A serine on one helix of the target, a STAS domain-containing protein from Magnetospirillum, lies where all three CDR loops of the starting nanobody meet. Around it are exposed leucines, tyrosines and a rim of charged side chains. Every structure and effect described here is predicted, and none rests on a binding measurement.

The target sequence: MQYKVQNDGNIALVVLEGQLDFSANDTFEKLLDTLKSSKPAKLVFDLSGLTTIDSVGLGLLYIASEDLQGVPVVLRNPQGYVARLLDLTDASKMFQIERM

The starting nanobody: EVQLVESGGGLVQPGGSLRLSCAASGVTSPPLLMGWFRQAPGKGREFVATHLSILGGGRTNYADSVKGRFTISRDNAGNSVYLQMNSLRAEDTAVYYCLFIPEVFDPDEEEFEYWGQGTQVTVSS

Co-folded model of the target and the binder:
Amino acid sequence: MQYKVQNDGNIALVVLEGQLDFSANDTFEKLLDTLKSSKPAKLVFDLSGLTTIDSVGLGLLYIASEDLQGVPVVLRNPQGYVARLLDLTDASKMFQIERM
Amino acid sequence: EVQLVESGGGLVQPGGSLRLSCAASGVTSPPLLMGWFRQAPGKGREFVATHLSILGGGRTNYADSVKGRFTISRDNAGNSVYLQMNSLRAEDTAVYYCLFIPEVFDPDEEEFEYWGQGTQVTVSS
């Protein structure tokens, strides 16, 4: 997994690329530390470049929402299997899902 | 090939209880997720409950209409999922379907989610 953080005022836009799975754990934890330090008012994960996600990866997204208490988390443009999995897990109860 | 066998459906009075079971066979990897959906006559298939694998934190999710009345659980081996349904109401009448999503799937396969054939639950006085 690779990521890029693009700040737009108080909004953190995180573009994710590749596979959000168990191998991404250390990388994602470093990302969360960065996001906690910047204290954004809103966090957006752009999932358009994300090709796969497993149960660990989904758990990491939930951890991000819990660690950034009070910060709305938006999942933007999930594709293919990732989009289907988010629908089946009822992720909209935890995240706002945007399709553009 | 993954096969799902649901059981435990039946006829029950309002306020009663049923326990649904779903066993997966032909499993080549543990499930990422197992869960239950239901379909009432003339309606679309509706989310009921899901259980994320232990590797994903074991999170459970419930439809608002069943929260506090239904409990999803899995055995330690992870190939069976259960739905304990308490305080049943007439609106719970539906065919209940088991869902299995493998932790590891082949993206070239046309099917990466597996559904059972369904078990009928009827709540009637």

Numbering runs sequentially along each chain, without an antibody scheme. Edits are always to the binder, and each design is built on and compared with the current lead, initially the starting nanobody.

The first design is L32G/G56N. In CDR1, L32 packs against the target's D54, S55 and L85, while G56 in CDR2 only grazes its S55, V56 and G59. Computed binding goes down, and no reliable pose emerges. Glycine probably leaves a gap where leucine sat, though the asparagine may share the blame.

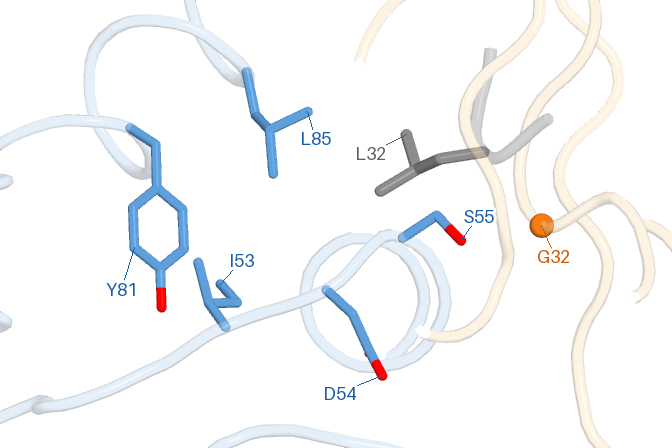
L32G near the target's D54, S55 and L85, with the old side chain in gray, the new one in orange and target residues in blue. The close-ups each come from a single predicted structure, whose polar contacts are dashed; the text counts only contacts that most of the models share.

L52P replaces a CDR2 leucine that rests on the target's S55 and L58. The calculation strongly disfavors it and cannot place the binder with confidence. Proline has less nonpolar reach and no backbone NH, so it may disturb both the packing and the loop.

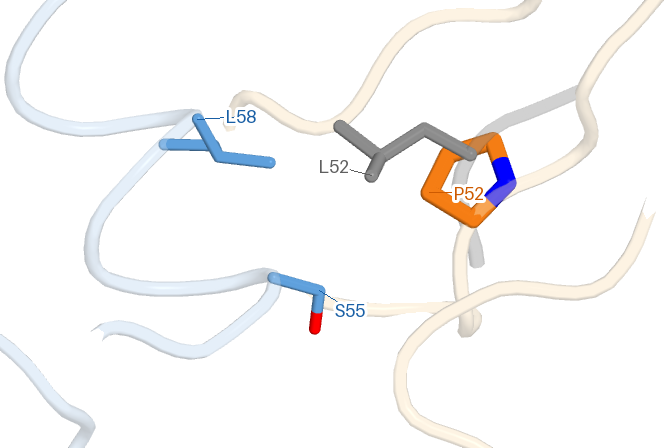
L52P beside the target's S55 and L58.

E103R reverses a charge in CDR3. The glutamate hydrogen-bonds to the side chain and backbone of the target's S55, but lies close to the like-charged D54. This design is less likely to bind, by the model, and its pose is uncertain. Arginine might seem a natural partner for D54, but it cannot accept a hydrogen bond from a backbone NH as glutamate can.

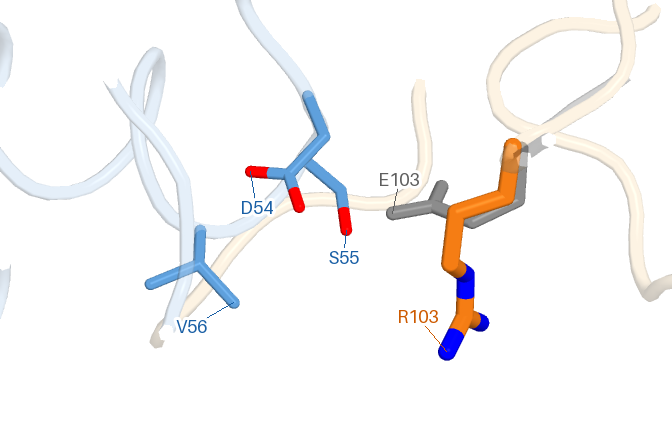
E103R with the target's D54, S55 and V56.

L99Y/E103T changes that glutamate together with a CDR3 leucine lying against the target's L88. Computed binding stays about level, so neither edit is kept. Y99 still meets L88, T103 gives up the hydrogen bonds to S55, and the binder's I54 picks up the target's L58 and G59. Gains and losses may cancel, but the edits cannot be judged separately.

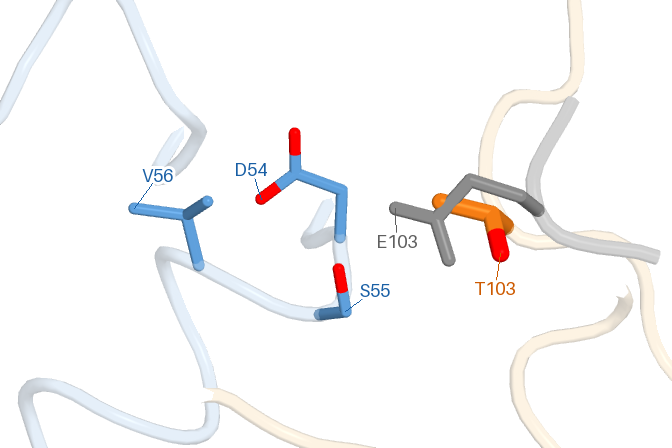
E103T with the target's D54, S55 and V56.

In R59I, a CDR2 arginine that leans on the target's Y62 becomes a branched hydrocarbon. The calculation has no real preference, and arginine stays. I59 touches the target's Y62 and M94, while the binder's S53 loses its hydrogen bond to S55. Either side chain seems able to cover the tyrosine.

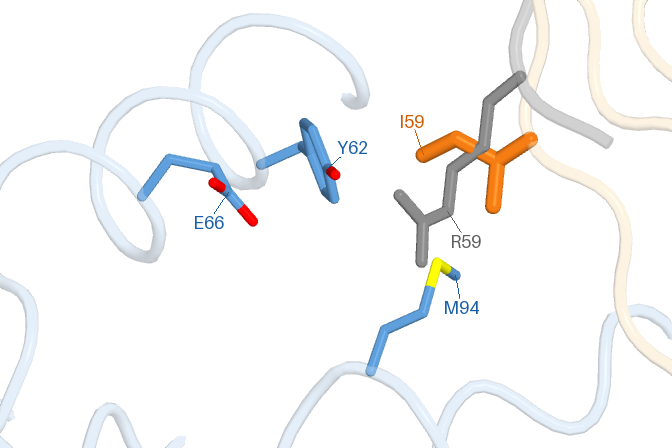
R59I among the target's Y62, E66 and M94.

L32W puts the largest side chain where leucine meets the target's D54, S55 and L85. It is computed to be unfavorable, with no dependable pose. The indole ring is probably too bulky for this space.

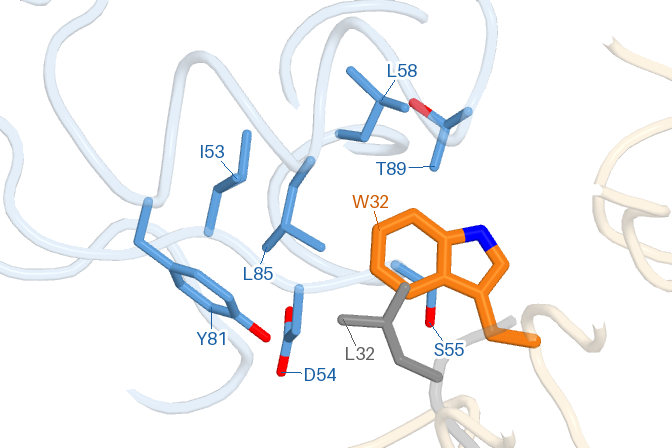
L32W near the target's D54, S55, L58 and L85.

L32I/F105Y reshapes the same leucine and adds a hydroxyl to a CDR3 phenylalanine that packs on the target's Y81. Computed binding goes up, and the pair becomes the current lead. I32 keeps leucine's contacts and also reaches the target's L58. Y105 has no stable partner here, but the binder's V104 packs on Y81 and the backbone of P102 hydrogen-bonds to it. A better fit at 32 or a resettled CDR3 could each explain the gain.

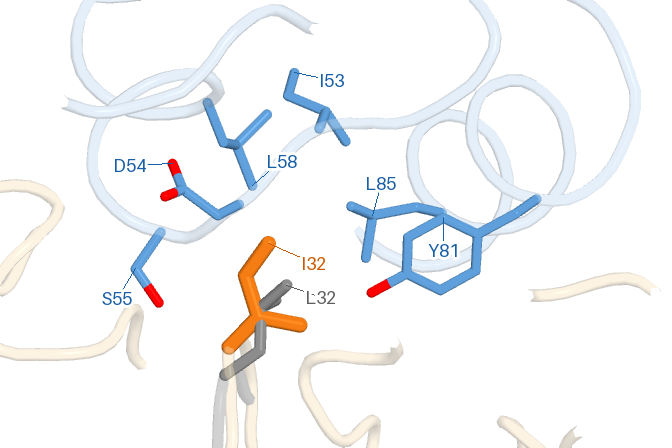
L32I with the target's D54, S55, L58 and L85.

Next comes I32Y/L55M. I32 sits against the target's D54, S55, L58 and L85, and the binder's L55 in CDR2 just brushes S55 and V56. The design is much less likely to bind, by the model, and finds no convincing pose. As with tryptophan, a ring may crowd position 32, although the methionine could also contribute.

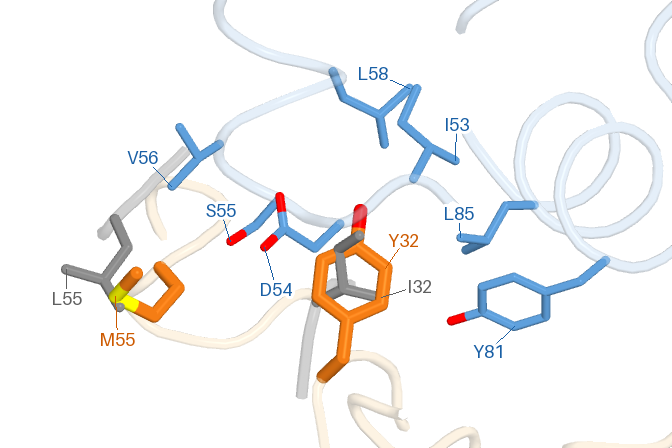
I32Y/L55M near the target's S55, V56, L58 and L85.

E113I removes the CDR3 glutamate that forms a salt bridge with the target's R84. Computed binding goes down sharply, and the binder's placement becomes unreliable. Isoleucine offers no charge to pair with the arginine, which is the likely cost.

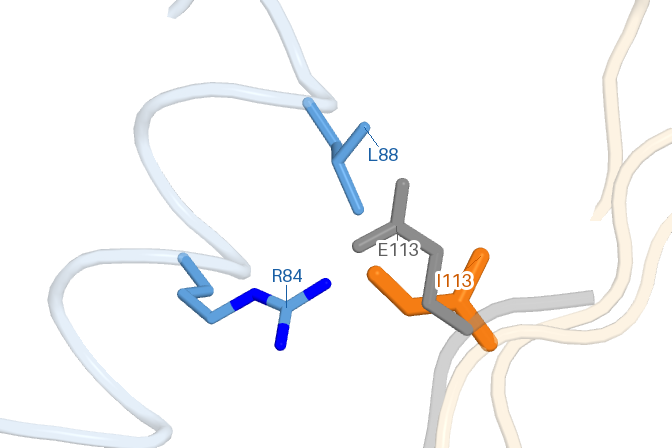
E113I beside the target's R84 and L88.

L33I moves the branch point of a CDR1 leucine that touches the target's T89. The calculation favors it, and it joins the current lead. I33 contacts L85 and L88 as well as T89, and the binder's T50 and N61 gain hydrogen bonds to the backbone of L88. Some packing is lost elsewhere, including the binder's F47 on the target's D90, but branching nearer the backbone appears to seat the nanobody better on these leucines.

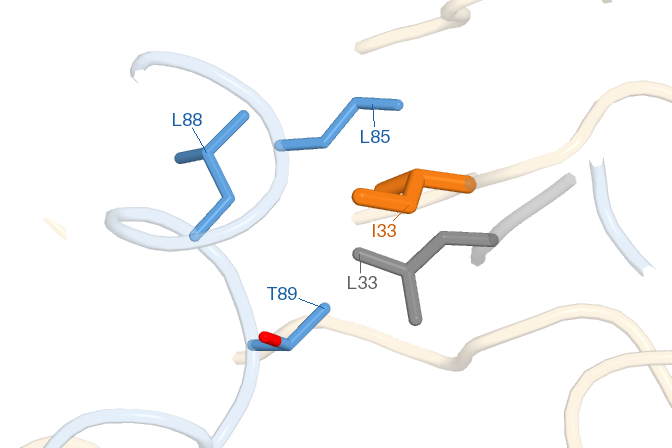
L33I against the target's L85, L88 and T89.

E103N swaps in a shorter, neutral side chain for the glutamate that packs on the target's D54 and S55 and hydrogen-bonds to the serine. The edit is computed to be highly unfavorable. Yet N103 keeps the hydrogen bonds to S55, adds one from its backbone to the target's Y81 and removes the like-charge pairing. It loses some packing, but the contacts do not explain so large a drop.

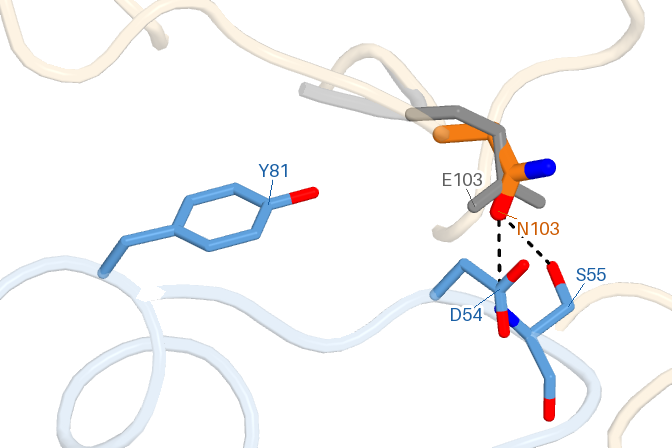
E103N with the target's D54, S55 and Y81.

With E113Y, an aromatic ring replaces the glutamate that lies along the target's R84 and pairs with its charge. This makes the nanobody far less likely to bind, by the model, and no pose is trustworthy. Tyrosine can stack on arginine, but like isoleucine it lacks the negative charge this spot seems to need.

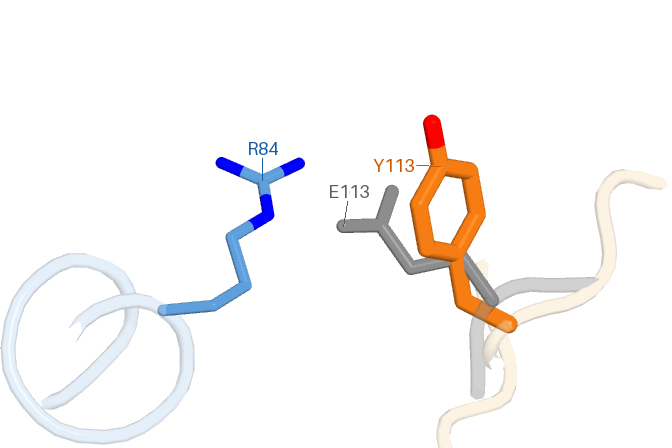
E113Y, laid onto the earlier design's pose, beside the target's R84.

F112P edits the neighboring phenylalanine, which covers the target's Y81 and R84. Computed binding goes down. P112 reaches Y81 but not R84, and the binder's I33 and T50 lose hold of the target's L88. New framework contacts, including a salt bridge from D64 to the target's K93, do not compensate. Proline is probably too small to span both residues and may also bend the loop.

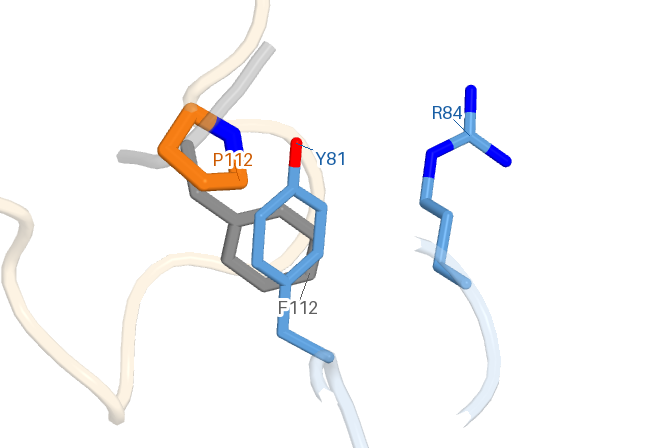
F112P with the target's Y81 and R84.

E103H tries an imidazole in place of the glutamate bonded to the target's S55. It is heavily disfavored by the calculation. H103 packs only on the target's D54, and the hydrogen bonds to S55 from both position 103 and the binder's S53 disappear. That loss may contribute, but asparagine kept its bonds and also fared badly, so it is unlikely to be the whole reason.

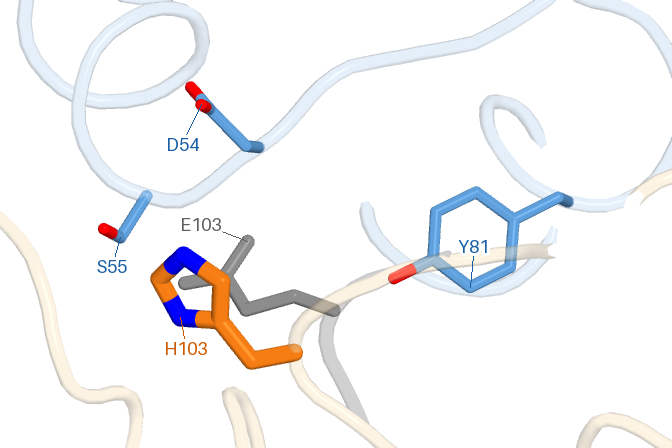
E103H near the target's D54, S55 and Y81.

S53A takes the hydroxyl off a CDR2 serine that hydrogen-bonds to the target's S55. The edit is computed to be favorable and is carried into the current lead. A53 makes only glancing contact, but the binder's L52 now packs on the target's Y62, and its I54 on S55 and L58. Giving up the bond may let CDR2 settle its nonpolar side chains against the helix.

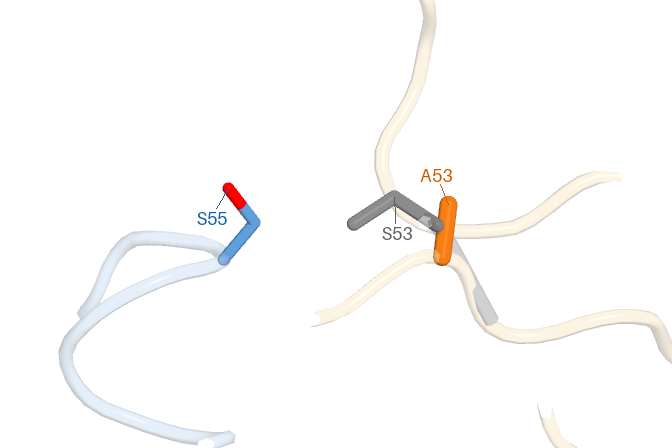
S53A beside the target's S55.

T50I replaces a CDR2 threonine whose hydroxyl bonds to the backbone of the target's L88. Computed binding goes down steeply. I50 packs on L88 and T89 but cannot make that bond, and the binder's N61 loses its own to the backbone of T89. The exposed backbone here seems to need polar partners more than extra packing.

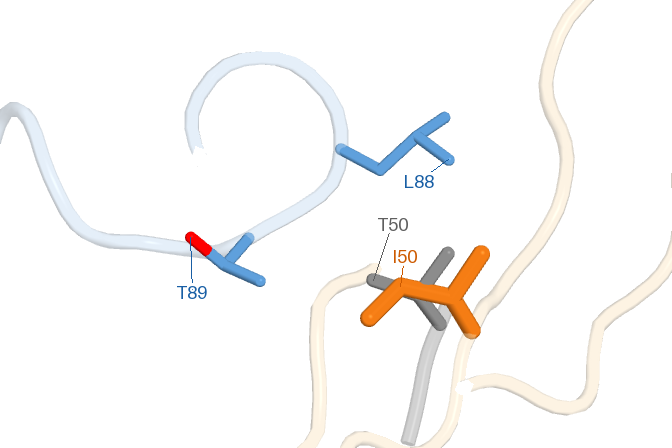
T50I with the target's L88 and T89.

I33P/L52Y alters two aliphatic contacts, I33 on the target's L85, L88 and T89, and L52 on its L58, Y62 and T89. The calculation disfavors the pair by a wide margin and yields no credible pose. Proline may distort CDR1, tyrosine may be too large, or both.

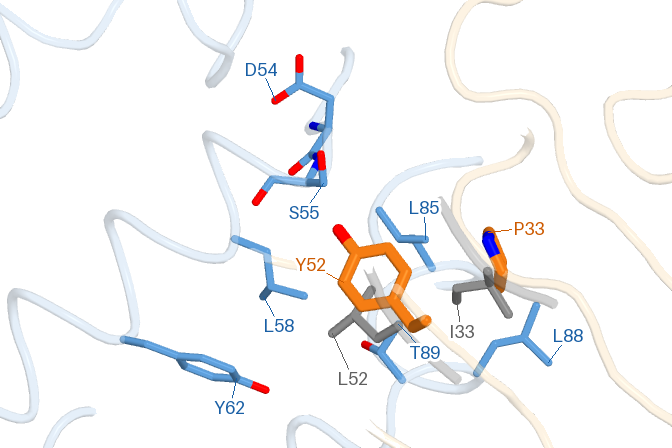
I33P/L52Y among the target's L58, Y62, L85, L88 and T89.

I101E brings a charge to a CDR3 position that packs against the target's L85 and L88. It is computed to be very unfavorable, and the pose is again uncertain. Although the target's R84 is nearby, a carboxylate pressed against leucines would probably shed water with little in return.

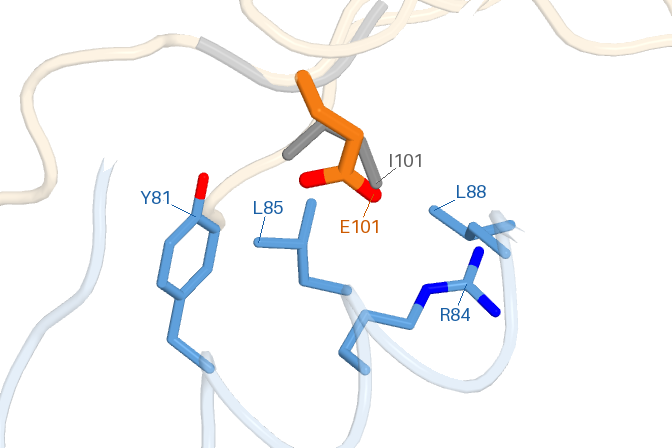
I101E near the target's R84, L85 and L88.

The best design overall carries L32I/L33I/S53A/F105Y. It has a confidently modelled interface and is far more likely to bind than the starting nanobody, by the model.

Its sequence: EVQLVESGGGLVQPGGSLRLSCAASGVTSPPIIMGWFRQAPGKGREFVATHLAILGGGRTNYADSVKGRFTISRDNAGNSVYLQMNSLRAEDTAVYYCLFIPEVYDPDEEEFEYWGQGTQVTVSS

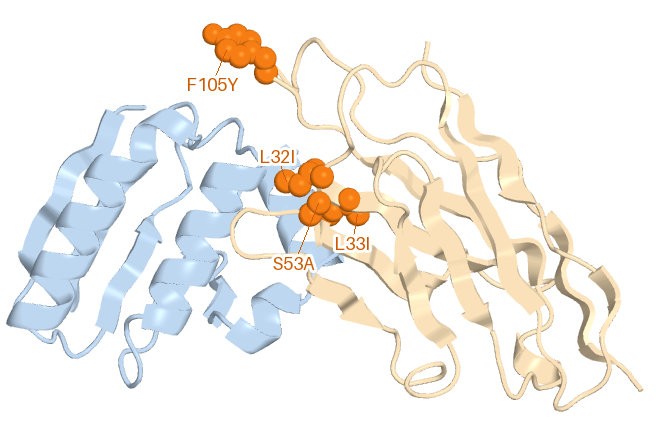
The final complex, with the target in pale blue, the binder in pale orange and side chains that differ from the start as orange spheres.

The predictions favor medium-sized aliphatic side chains over the target's nonpolar patches. The binder's I32, I33, L99 and I101 cover the target's L85 and L88, while its L52, I54 and L55 lie along the helix bearing L58, Y62 and I63. Alanine is preferred to serine at binder position 53, and phenylalanine to proline at 112, opposite the target's Y81 and R84.

Around that packing, the calculation favors a few specific polar groups on the binder: a hydroxyl at 50 for the backbone of the target's L88, supported by N61, a glutamate at 113 for R84, and a glutamate at 103 for S55, despite the nearby D54. Threonine at 103 breaks even only in a design that also carries L99Y, and position 59 tolerates isoleucine.

By these predictions, the things to avoid are glycine or large rings at 32, proline at 52 or 112, a negative charge at 101, and any trade of the polar anchors at 50 and 113 for hydrophobic bulk.